The target was a DUF5753 domain-containing protein from Streptomyces.

Target sequence: MAAAESRRAEQLQVLKEFVAKAQEAERVAYSRPDPWGDDENGWMTGAGPVMTTLWTASGNVMLLCDEALHEPVRLYGYALNQAVWRDIGDTEVNEHLETHKTAFMTAARKSLASG

Starting minibinder sequence: SEELKRQALELLEEAKKKIREAKTQEERQALAKAFMAEFGEISGKLPTKEAEKAFRKGVKEVYALLQ

Predicted starting complex, target first:
């Protein structure tokens, strides 16, 4: 009982951290210069730490949470990475992210309900 | 970029060695989280496609050792 409560608390904490970091990455993706302009390297340097924390948070979910969360987290994190680095062509950021964000949130809620 | 990829592979192999040598599951999980902090830093410096490929490989291999 105590071990199962500790595992679930860790899983919830890890998911909360991922959601927070995903929100920060989303904010960065929406603030991107369009077009890039002359300061692409400066902007990319500022975005790097955001992506570092997103990669770390994503990995912790994939290492410590249910396997059912692995693909939704990976795909959403990758989509955020693509949006931040402008690797989405002419697609709008919200359009690029919506399906993946919804799939992750659905999988996370299901995982927490099932234990 | 090639140097960052090499650093990522070295970090992964060191983490796997430490995790294999660990005596408890609690220790393995702590080592995996420490690995992710360093691996995330390197992944954040790689181009998106290379970062995703390295990240997917590294996480899959460490996850397998935690099972």
């Amino acid at each position: 009982m105590a071990a199962a409560e500790s595992r679930r608390a860790e899983q919830l904490q890890v998911l909360k951290e991922f959601v927070a970091k995903a929100q920060e990455a989303e904010r960065v993706a929406y603030s991107r210069p369009d077009p890039w302009g002359d300061d692409e390297n400066g902007w990319m340097t500022g975005a790097g730490p955001v992506m570092t924390t997103l990669w770390t948070a994503s990995g912790n979910v994939m290492l410590l949470c249910d396997e059912a969360l692995h693909e939704p987290v990976r795909l959403y994190g990758y989509a955020l990475n693509q949006a931040v680095w402008r690797d989405i062509g002419d697609t709008e950021v919200n359009e690029h992210l919506e399906t993946h964000k919804t799939a992750f949130m659905t999988a996370a809620r299901k995982s927490l309900a099932s234990g | 970029s090639e140097e960052l990829k090499r650093q990522a592979l070295e970090l992964l192999e060191e983490a796997k060695k430490k995790i294999r040598e660990a005596k408890t599951q609690e220790e393995r999980q702590a080592l995996a989280k420490a690995f992710m902090a360093e691996f995330g830093e390197i992944s954040g410096k790689l181009p998106t496609k290379e970062a995703e490929k390295a990240f997917r490989k590294g996480v899959k291999e460490v996850y397998a050792l935690l099972q």

Every structure and binding outcome described here was predicted by computation, and none was measured.

## Variant 1: F55Y

F55Y added a hydroxyl to Phe55, in the binder's third helix, whose ring lay against target Trp55, Ser58, Gly59 and Met62. With this mutation present, the binder's predicted hold on the target loosened, and the starting design remained the baseline. The variant could not be placed on the target with confidence, so its contacts were unknown. The site may have lacked room or a polar partner for the hydroxyl.

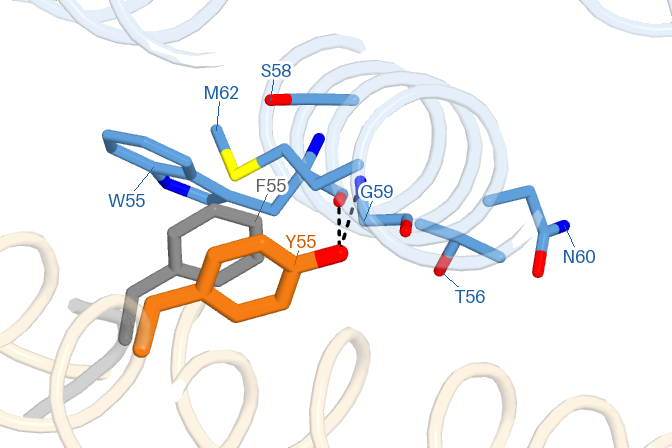
F55Y, with the old side chain gray, the new one orange, and target residues including Trp55, Ser58, Gly59 and Met62 blue. Dashes in these pictures mark polar contacts in a single prediction; the text counts only contacts that most of the models share.

## Variant 2: E41K

E41K reversed a charge in the binder's second helix, where Glu41 only grazed target Thr52. Judged against the baseline, it conferred improved predicted binding and was carried forward. Lys41 packed against Thr52, suggesting that its longer hydrocarbon stem supplied a contact that glutamate could not, although the change in charge may also have contributed.

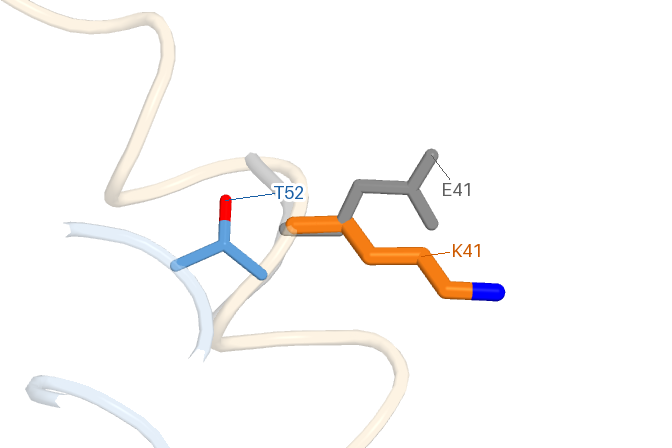
E41K beside target Thr52.

## Variant 3: Q29V/R56D

Q29V/R56D replaced the binder's Gln29, which rested on target Leu64 from the second helix, and Arg56, which lay against the like-charged target Arg74 from the third. The variant behaved as an improved binder in the predictions and became the baseline. Val29 kept the Leu64 contact, while Asp56 packed against target Tyr78 and hydrogen-bonded to it. Relief of repulsion between the arginines was a plausible cause, as was a more hydrophobic partner for Leu64, but neither mutation was tested alone.

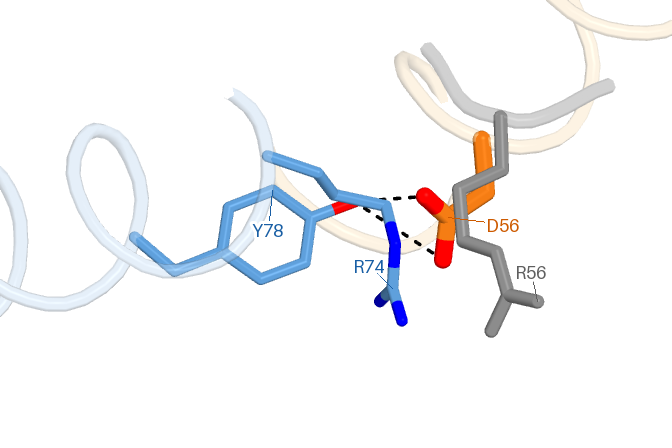
R56D with target Arg74 and Tyr78.

## Variant 4: S43L

S43L altered the binder's second helix at Ser43, which touched target Trp55 and shared a backbone hydrogen bond with it. Taken on its own, the mutation appeared to favor predicted binding strongly, and it joined the baseline. Leu43 lay against Trp55 without that bond. Among other shifts, binder Met36 gained packing with target Thr56, and binder Asp56 lost its packing with target Tyr78. Covering the broad indole ring with a larger nonpolar side chain probably outweighed the contacts given up.

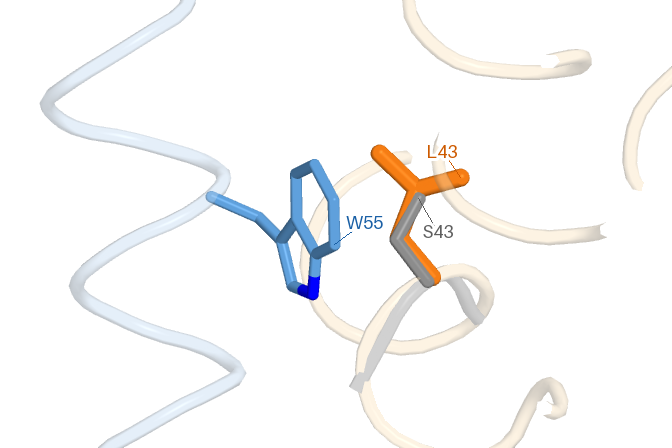
S43L beside target Trp55.

## Variant 5: L43I/F55L

L43I/F55L changed two binder residues that met target Trp55. Of these, Phe55 also reached target Ser58, Gly59, Met62 and, in this baseline, Tyr78. With both mutations present, the modelled hold loosened greatly, and the pair was discarded. Ile43 still touched Trp55, but Leu55 retained only Trp55 and Met62. Loss of the wide aromatic face was a likely cause, though a cost from isoleucine's branching near the backbone could not be excluded.

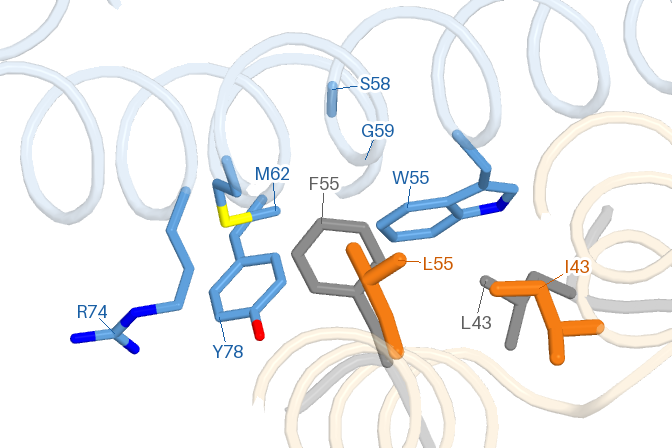
L43I/F55L with target Trp55, Ser58, Gly59, Met62 and Tyr78.

## Variant 6: K33S/F55L

K33S/F55L paired the same replacement of binder Phe55 with shortening of Lys33, a second-helix residue that formed a salt bridge with target Glu10 and leaned on target Leu64. Against the baseline, the pair conferred greatly diminished predicted binding and was not kept. Ser33 scarcely reached target Asn60 and Leu64, and Leu55 again lost target Ser58 and Gly59. Two large losses sharing F55L pointed toward the missing ring, without isolating it.

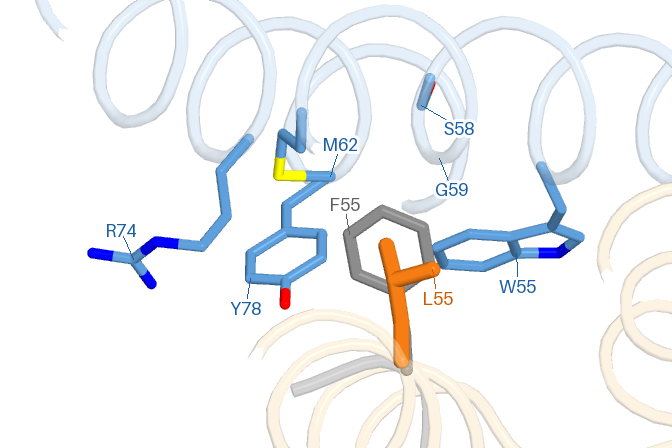
F55L among target Trp55, Ser58, Gly59, Met62 and Tyr78.

## Variant 7: T48S/Y63R

T48S/Y63R acted near opposite ends of the binder's third helix. Thr48 skimmed target Asn81, Gln82, Trp85 and Asp87, while Tyr63 lay on target Leu63 and His70. The variant was predicted to bind about as well as the baseline, which was retained. Ser48 hydrogen-bonded to Asn81 and Asp87, and Arg63 kept the Leu63 contact while bonding to the backbone of target Met62. These polar gains may only have offset lost packing and displaced water.

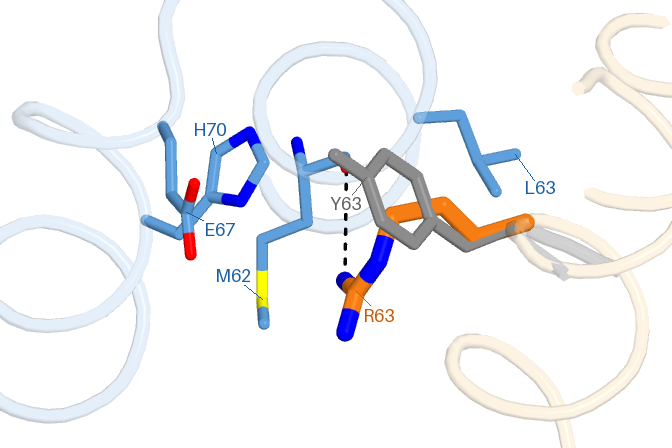
Y63R with target Met62, Leu63, Glu67 and His70.

## Variant 8: G40S/Y63K

G40S/Y63K gave a side chain to binder Gly40, a second-helix residue in faint contact with target Thr52, Trp55 and Thr56, and removed the binder's Tyr63 ring from target Leu63 and His70. Taken together, the mutations appeared neutral for predicted binding and were not adopted. Ser40 packed against all three neighbors and hydrogen-bonded to Thr56, and Lys63 bonded to His70. However, binder Met36 lost its contacts with Thr56, as did Lys41 with Thr52, suggesting an even exchange of interactions.

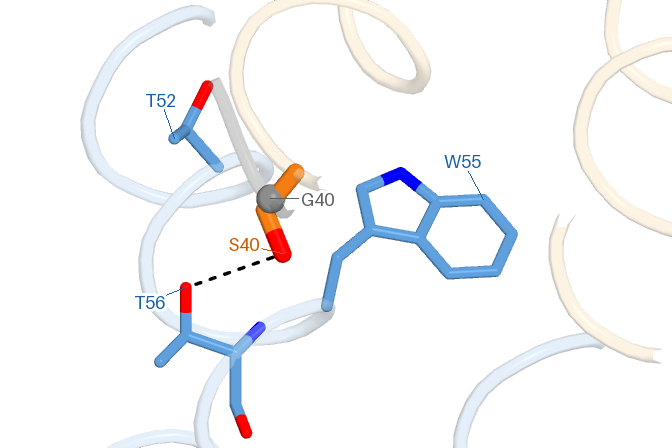
G40S with target Thr52, Trp55 and Thr56.

## Variant 9: V29Y/A51D

V29Y/A51D enlarged binder Val29, next to target Leu64, and put a charge at third-helix Ala51, whose methyl group touched target Trp55. With the pair in place, the computed hold weakened sharply, and the baseline stood. Tyr29 kept Leu64 and added packing and a hydrogen bond with target Arg7, whereas Asp51 made no stable contact. A carboxylate probably suited the tryptophan surface poorly, although the tyrosine may have shared the cost.

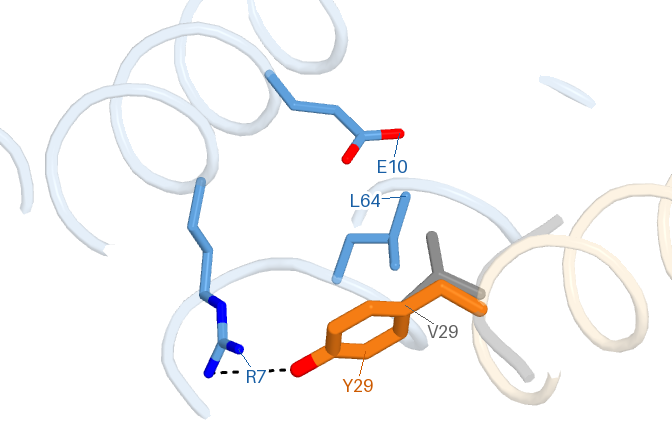
V29Y with target Arg7, Glu10 and Leu64.

## Variant 10: T48N

T48N placed an amide at binder Thr48, which had only brushed target Asn81, Gln82, Trp85 and Asp87. Relative to the baseline, it conferred essentially no change in predicted binding and was left out. Asn48 hydrogen-bonded to Asn81 and Asp87, just as serine had. Such bonds may have been worth little because the same polar groups could bond equally well to water.

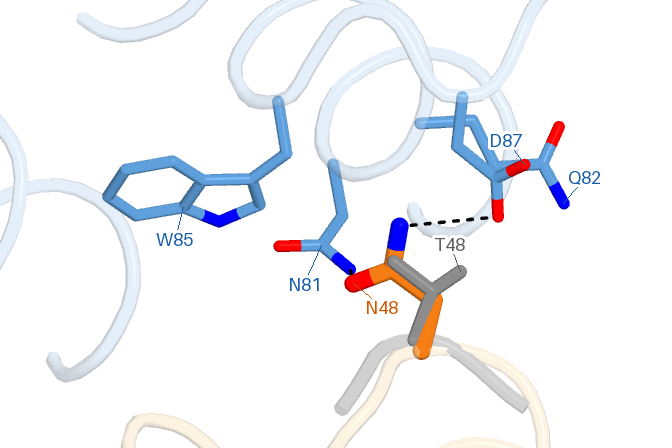
T48N with target Asn81, Gln82, Trp85 and Asp87.

## Variant 11: A51G/L66D

A51G/L66D changed two nonpolar residues of the binder's third helix, Ala51 against target Trp55 and Leu66 against target Leu63. The variant behaved as a compromised binder in the predictions and was set aside. Gly51 and Asp66 each kept only a marginal contact with those partners. Reduced hydrophobic packing was the likely reason, perhaps compounded by glycine's tendency to destabilize a helix, but the two contributions could not be separated.

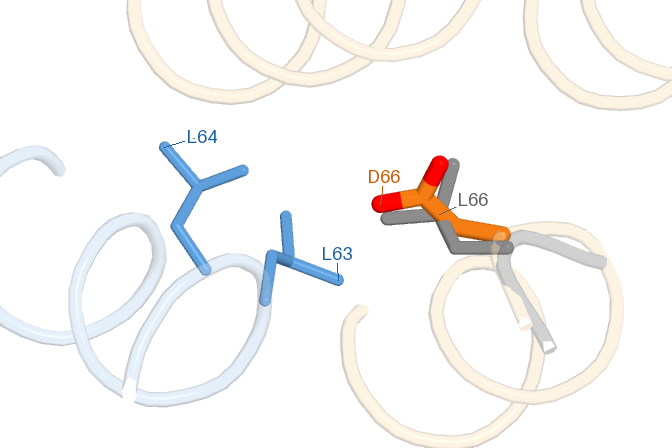
L66D beside target Leu63 and Leu64.

## Variant 12: Y63W

Y63W enlarged the aromatic side chain of binder Tyr63, which rested on target Leu63 and His70. On its own, it appeared binding-neutral in the models, and tyrosine was retained. Trp63 preserved both contacts and extended to target Glu67. Since variants bearing arginine or lysine here had also matched the baseline, the position seemed to accept several long side chains without rewarding extra surface.

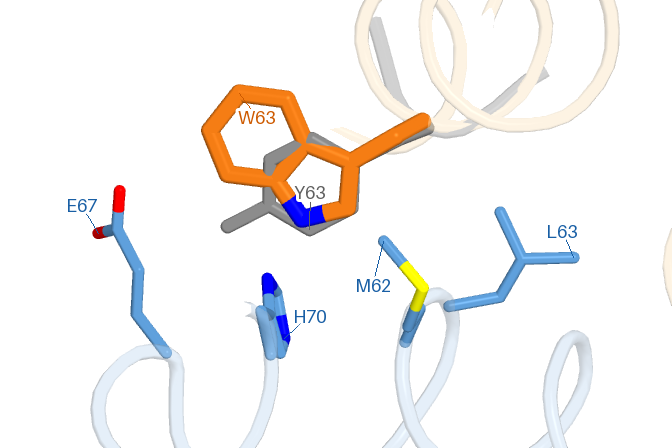
Y63W with target Met62, Leu63, Glu67 and His70.

## Variant 13: E52F/F55V

E52F/F55V moved an aromatic ring one turn along the binder's third helix. Glu52 had packed against target Tyr78, with a backbone hydrogen bond to it and another bond to target Gln82, while Phe55 spanned target Trp55, Ser58, Gly59, Met62 and Tyr78. Once both mutations were present, the predicted hold loosened greatly, and neither was kept. Phe52 lay against target Arg74 and Tyr78 without those bonds, and Val55 reached only Trp55. The new ring apparently could not compensate for what was lost at the two positions.

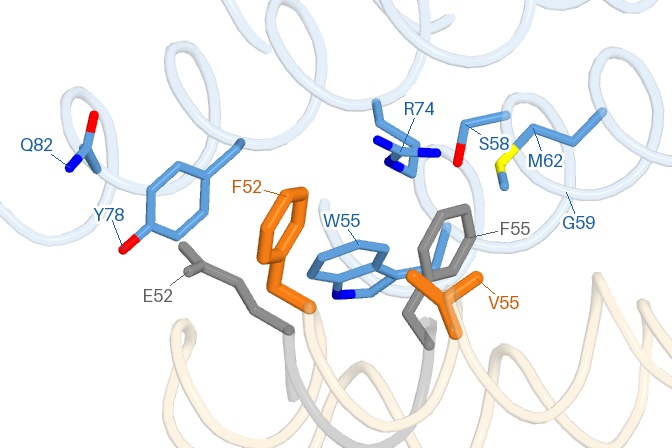
E52F/F55V with target Trp55, Met62, Arg74, Tyr78 and Gln82.

## Variant 14: L43F/L66I

L43F/L66I reshaped two binder leucines, Leu43 on target Trp55 and Leu66 on target Leu63. Judged against the baseline, the pair conferred much weaker predicted binding and was dropped. Both new residues kept their partners, and Phe43 added a backbone hydrogen bond to Trp55, so the contacts did not explain the loss. Leucine's particular shape may have mattered at one or both sites.

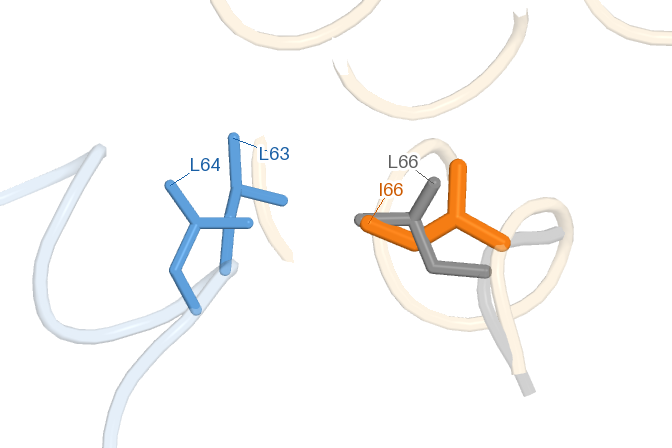
L66I beside target Leu63 and Leu64.

## Variant 15: K33H

K33H replaced binder Lys33, the salt-bridge partner of target Glu10 and a neighbor of target Leu64. The variant behaved as the baseline's equal in predicted binding and was not carried forward. His33 hydrogen-bonded to target Glu10 and Asn60 and packed against Asn60 and Leu64. These contacts may have replaced the salt bridge, or the bridge may have contributed little.

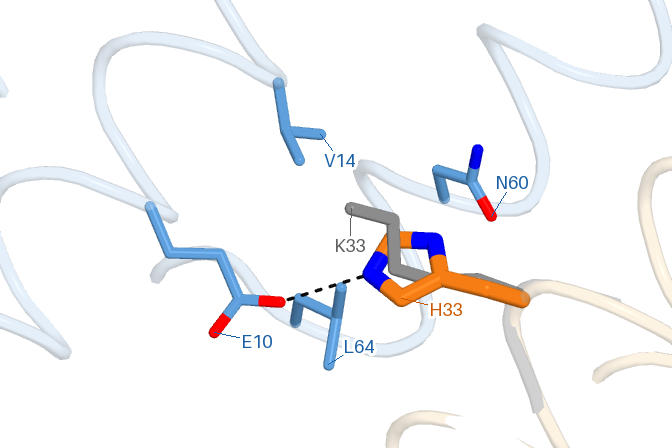
K33H with target Glu10, Val14, Asn60 and Leu64.

## Variant 16: G40T/A51F

G40T/A51F enlarged two small binder residues. Gly40 lightly touched target Thr52, Trp55 and Thr56, and Ala51 sat against Trp55. Together, the mutations appeared to disfavor predicted binding, leaving the baseline unchanged. Both new side chains met Trp55, and Thr40 hydrogen-bonded to Thr56, but binder Leu43 lost its packing with Trp55. Binder Lys41 also left Thr52, and Met36 lost its bond to Thr56. The added bulk probably displaced more useful contacts.

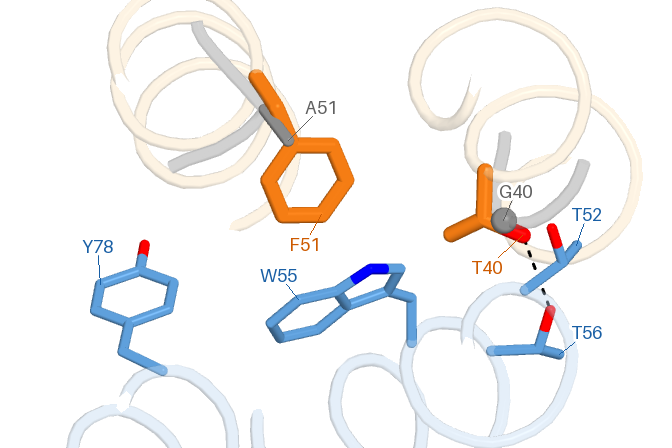
G40T/A51F with target Thr52, Trp55, Thr56 and Tyr78.

## Variant 17: A37G

A37G removed the methyl group of Ala37, in the binder's second helix, which made only glancing contact with target Thr56. With glycine present, the predicted hold stayed about the same, and alanine was kept. Gly37 touched Thr56 just as lightly, suggesting that the methyl group had added little to the interface.

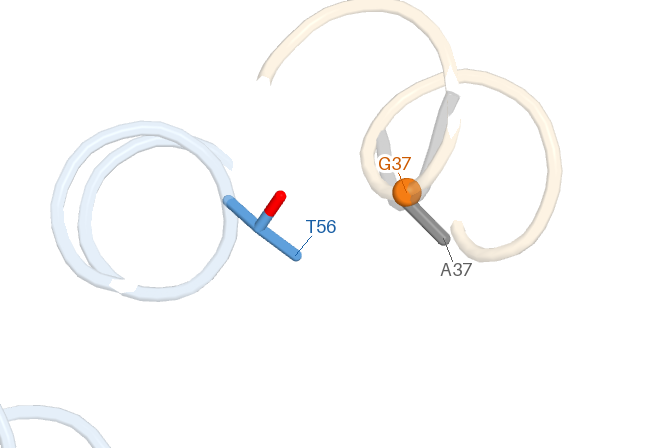
A37G beside target Thr56.

## Variant 18: K33M

K33M put a long, uncharged side chain in place of binder Lys33, which paired with target Glu10 and lay along target Leu64. Compared with the baseline, it conferred no appreciable change in computed binding, and lysine stayed. Met33 packed against target Asn60 and Leu64 with no salt bridge. Together with the histidine result, this suggested that the charge was dispensable as long as packing was maintained.

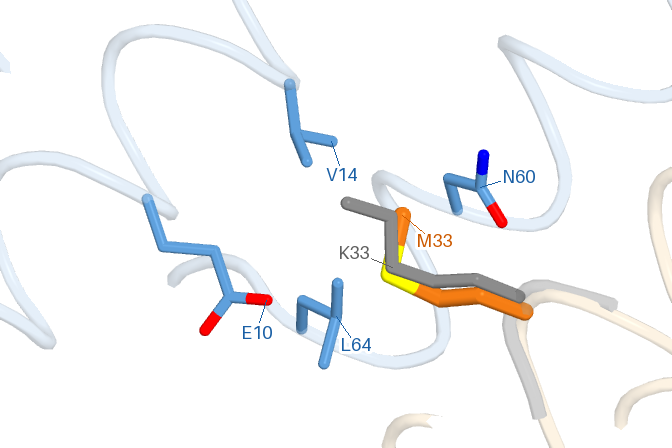
K33M with target Glu10, Val14, Asn60 and Leu64.

## Variant 19: A32Y

A32Y introduced a large ring in the binder's second helix, where Ala32 had hardly reached target Leu63. The variant behaved as a compromised binder in the models and was not adopted. Tyr32 packed against Leu63, but binder Val59 lost that partner, and binder Val29 and Lys33 both lost target Leu64. The ring probably wedged its neighbors away from the two leucines.

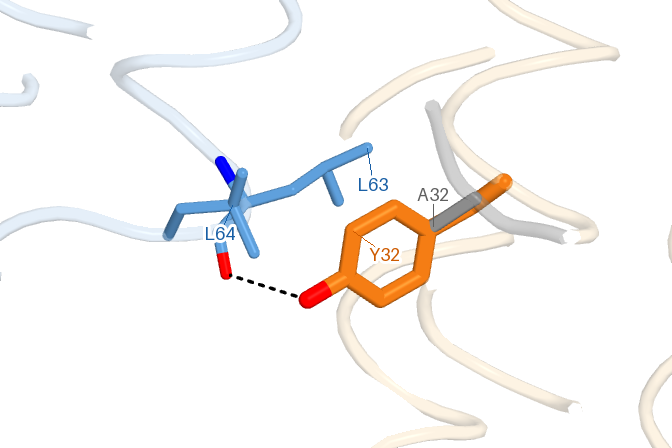
A32Y beside target Leu63 and Leu64.

## The final design

The best design carried Q29V/E41K/S43L/R56D. It was predicted to bind far better than the starting design, and its interface was modelled with confidence.

Final sequence: SEELKRQALELLEEAKKKIREAKTQEERVALAKAFMAEFGKILGKLPTKEAEKAFDKGVKEVYALLQ

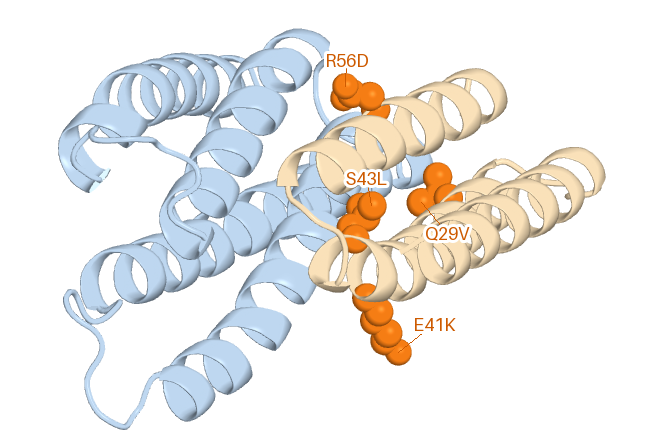
The final complex, with the target pale blue, the binder pale orange, and side chains that differ from the start as orange spheres.

The predictions favored a binder that fitted nonpolar side chains closely around target Trp55, with leucine at binder position 43, phenylalanine at 55 and alanine at 51. Single mutations supported the first two choices, whereas the evidence for alanine came only from pairs. A second patch, around target Met62, Leu63 and Leu64, was covered by binder Val29, Met36, Val59, Val62, Tyr63 and Leu66. Lysine was favored over glutamate at binder position 41, beside target Thr52. Aspartate at 56, introduced together with Val29, was favored over arginine near target Arg74 and Tyr78.

Binder positions 33, 37, 48 and 63 tolerated substitutions, and extra hydrogen bonds brought no predicted gain there. The models disfavored variants that shrank or hydroxylated the binder's Phe55, put aspartate against target Trp55 or Leu63, or crowded the interface from binder position 32 or from 40 and 51 together. Even exchanges among hydrophobic residues were costly in the pairs that replaced Leu43, so the predictions appeared to reward side-chain shape more than added bulk.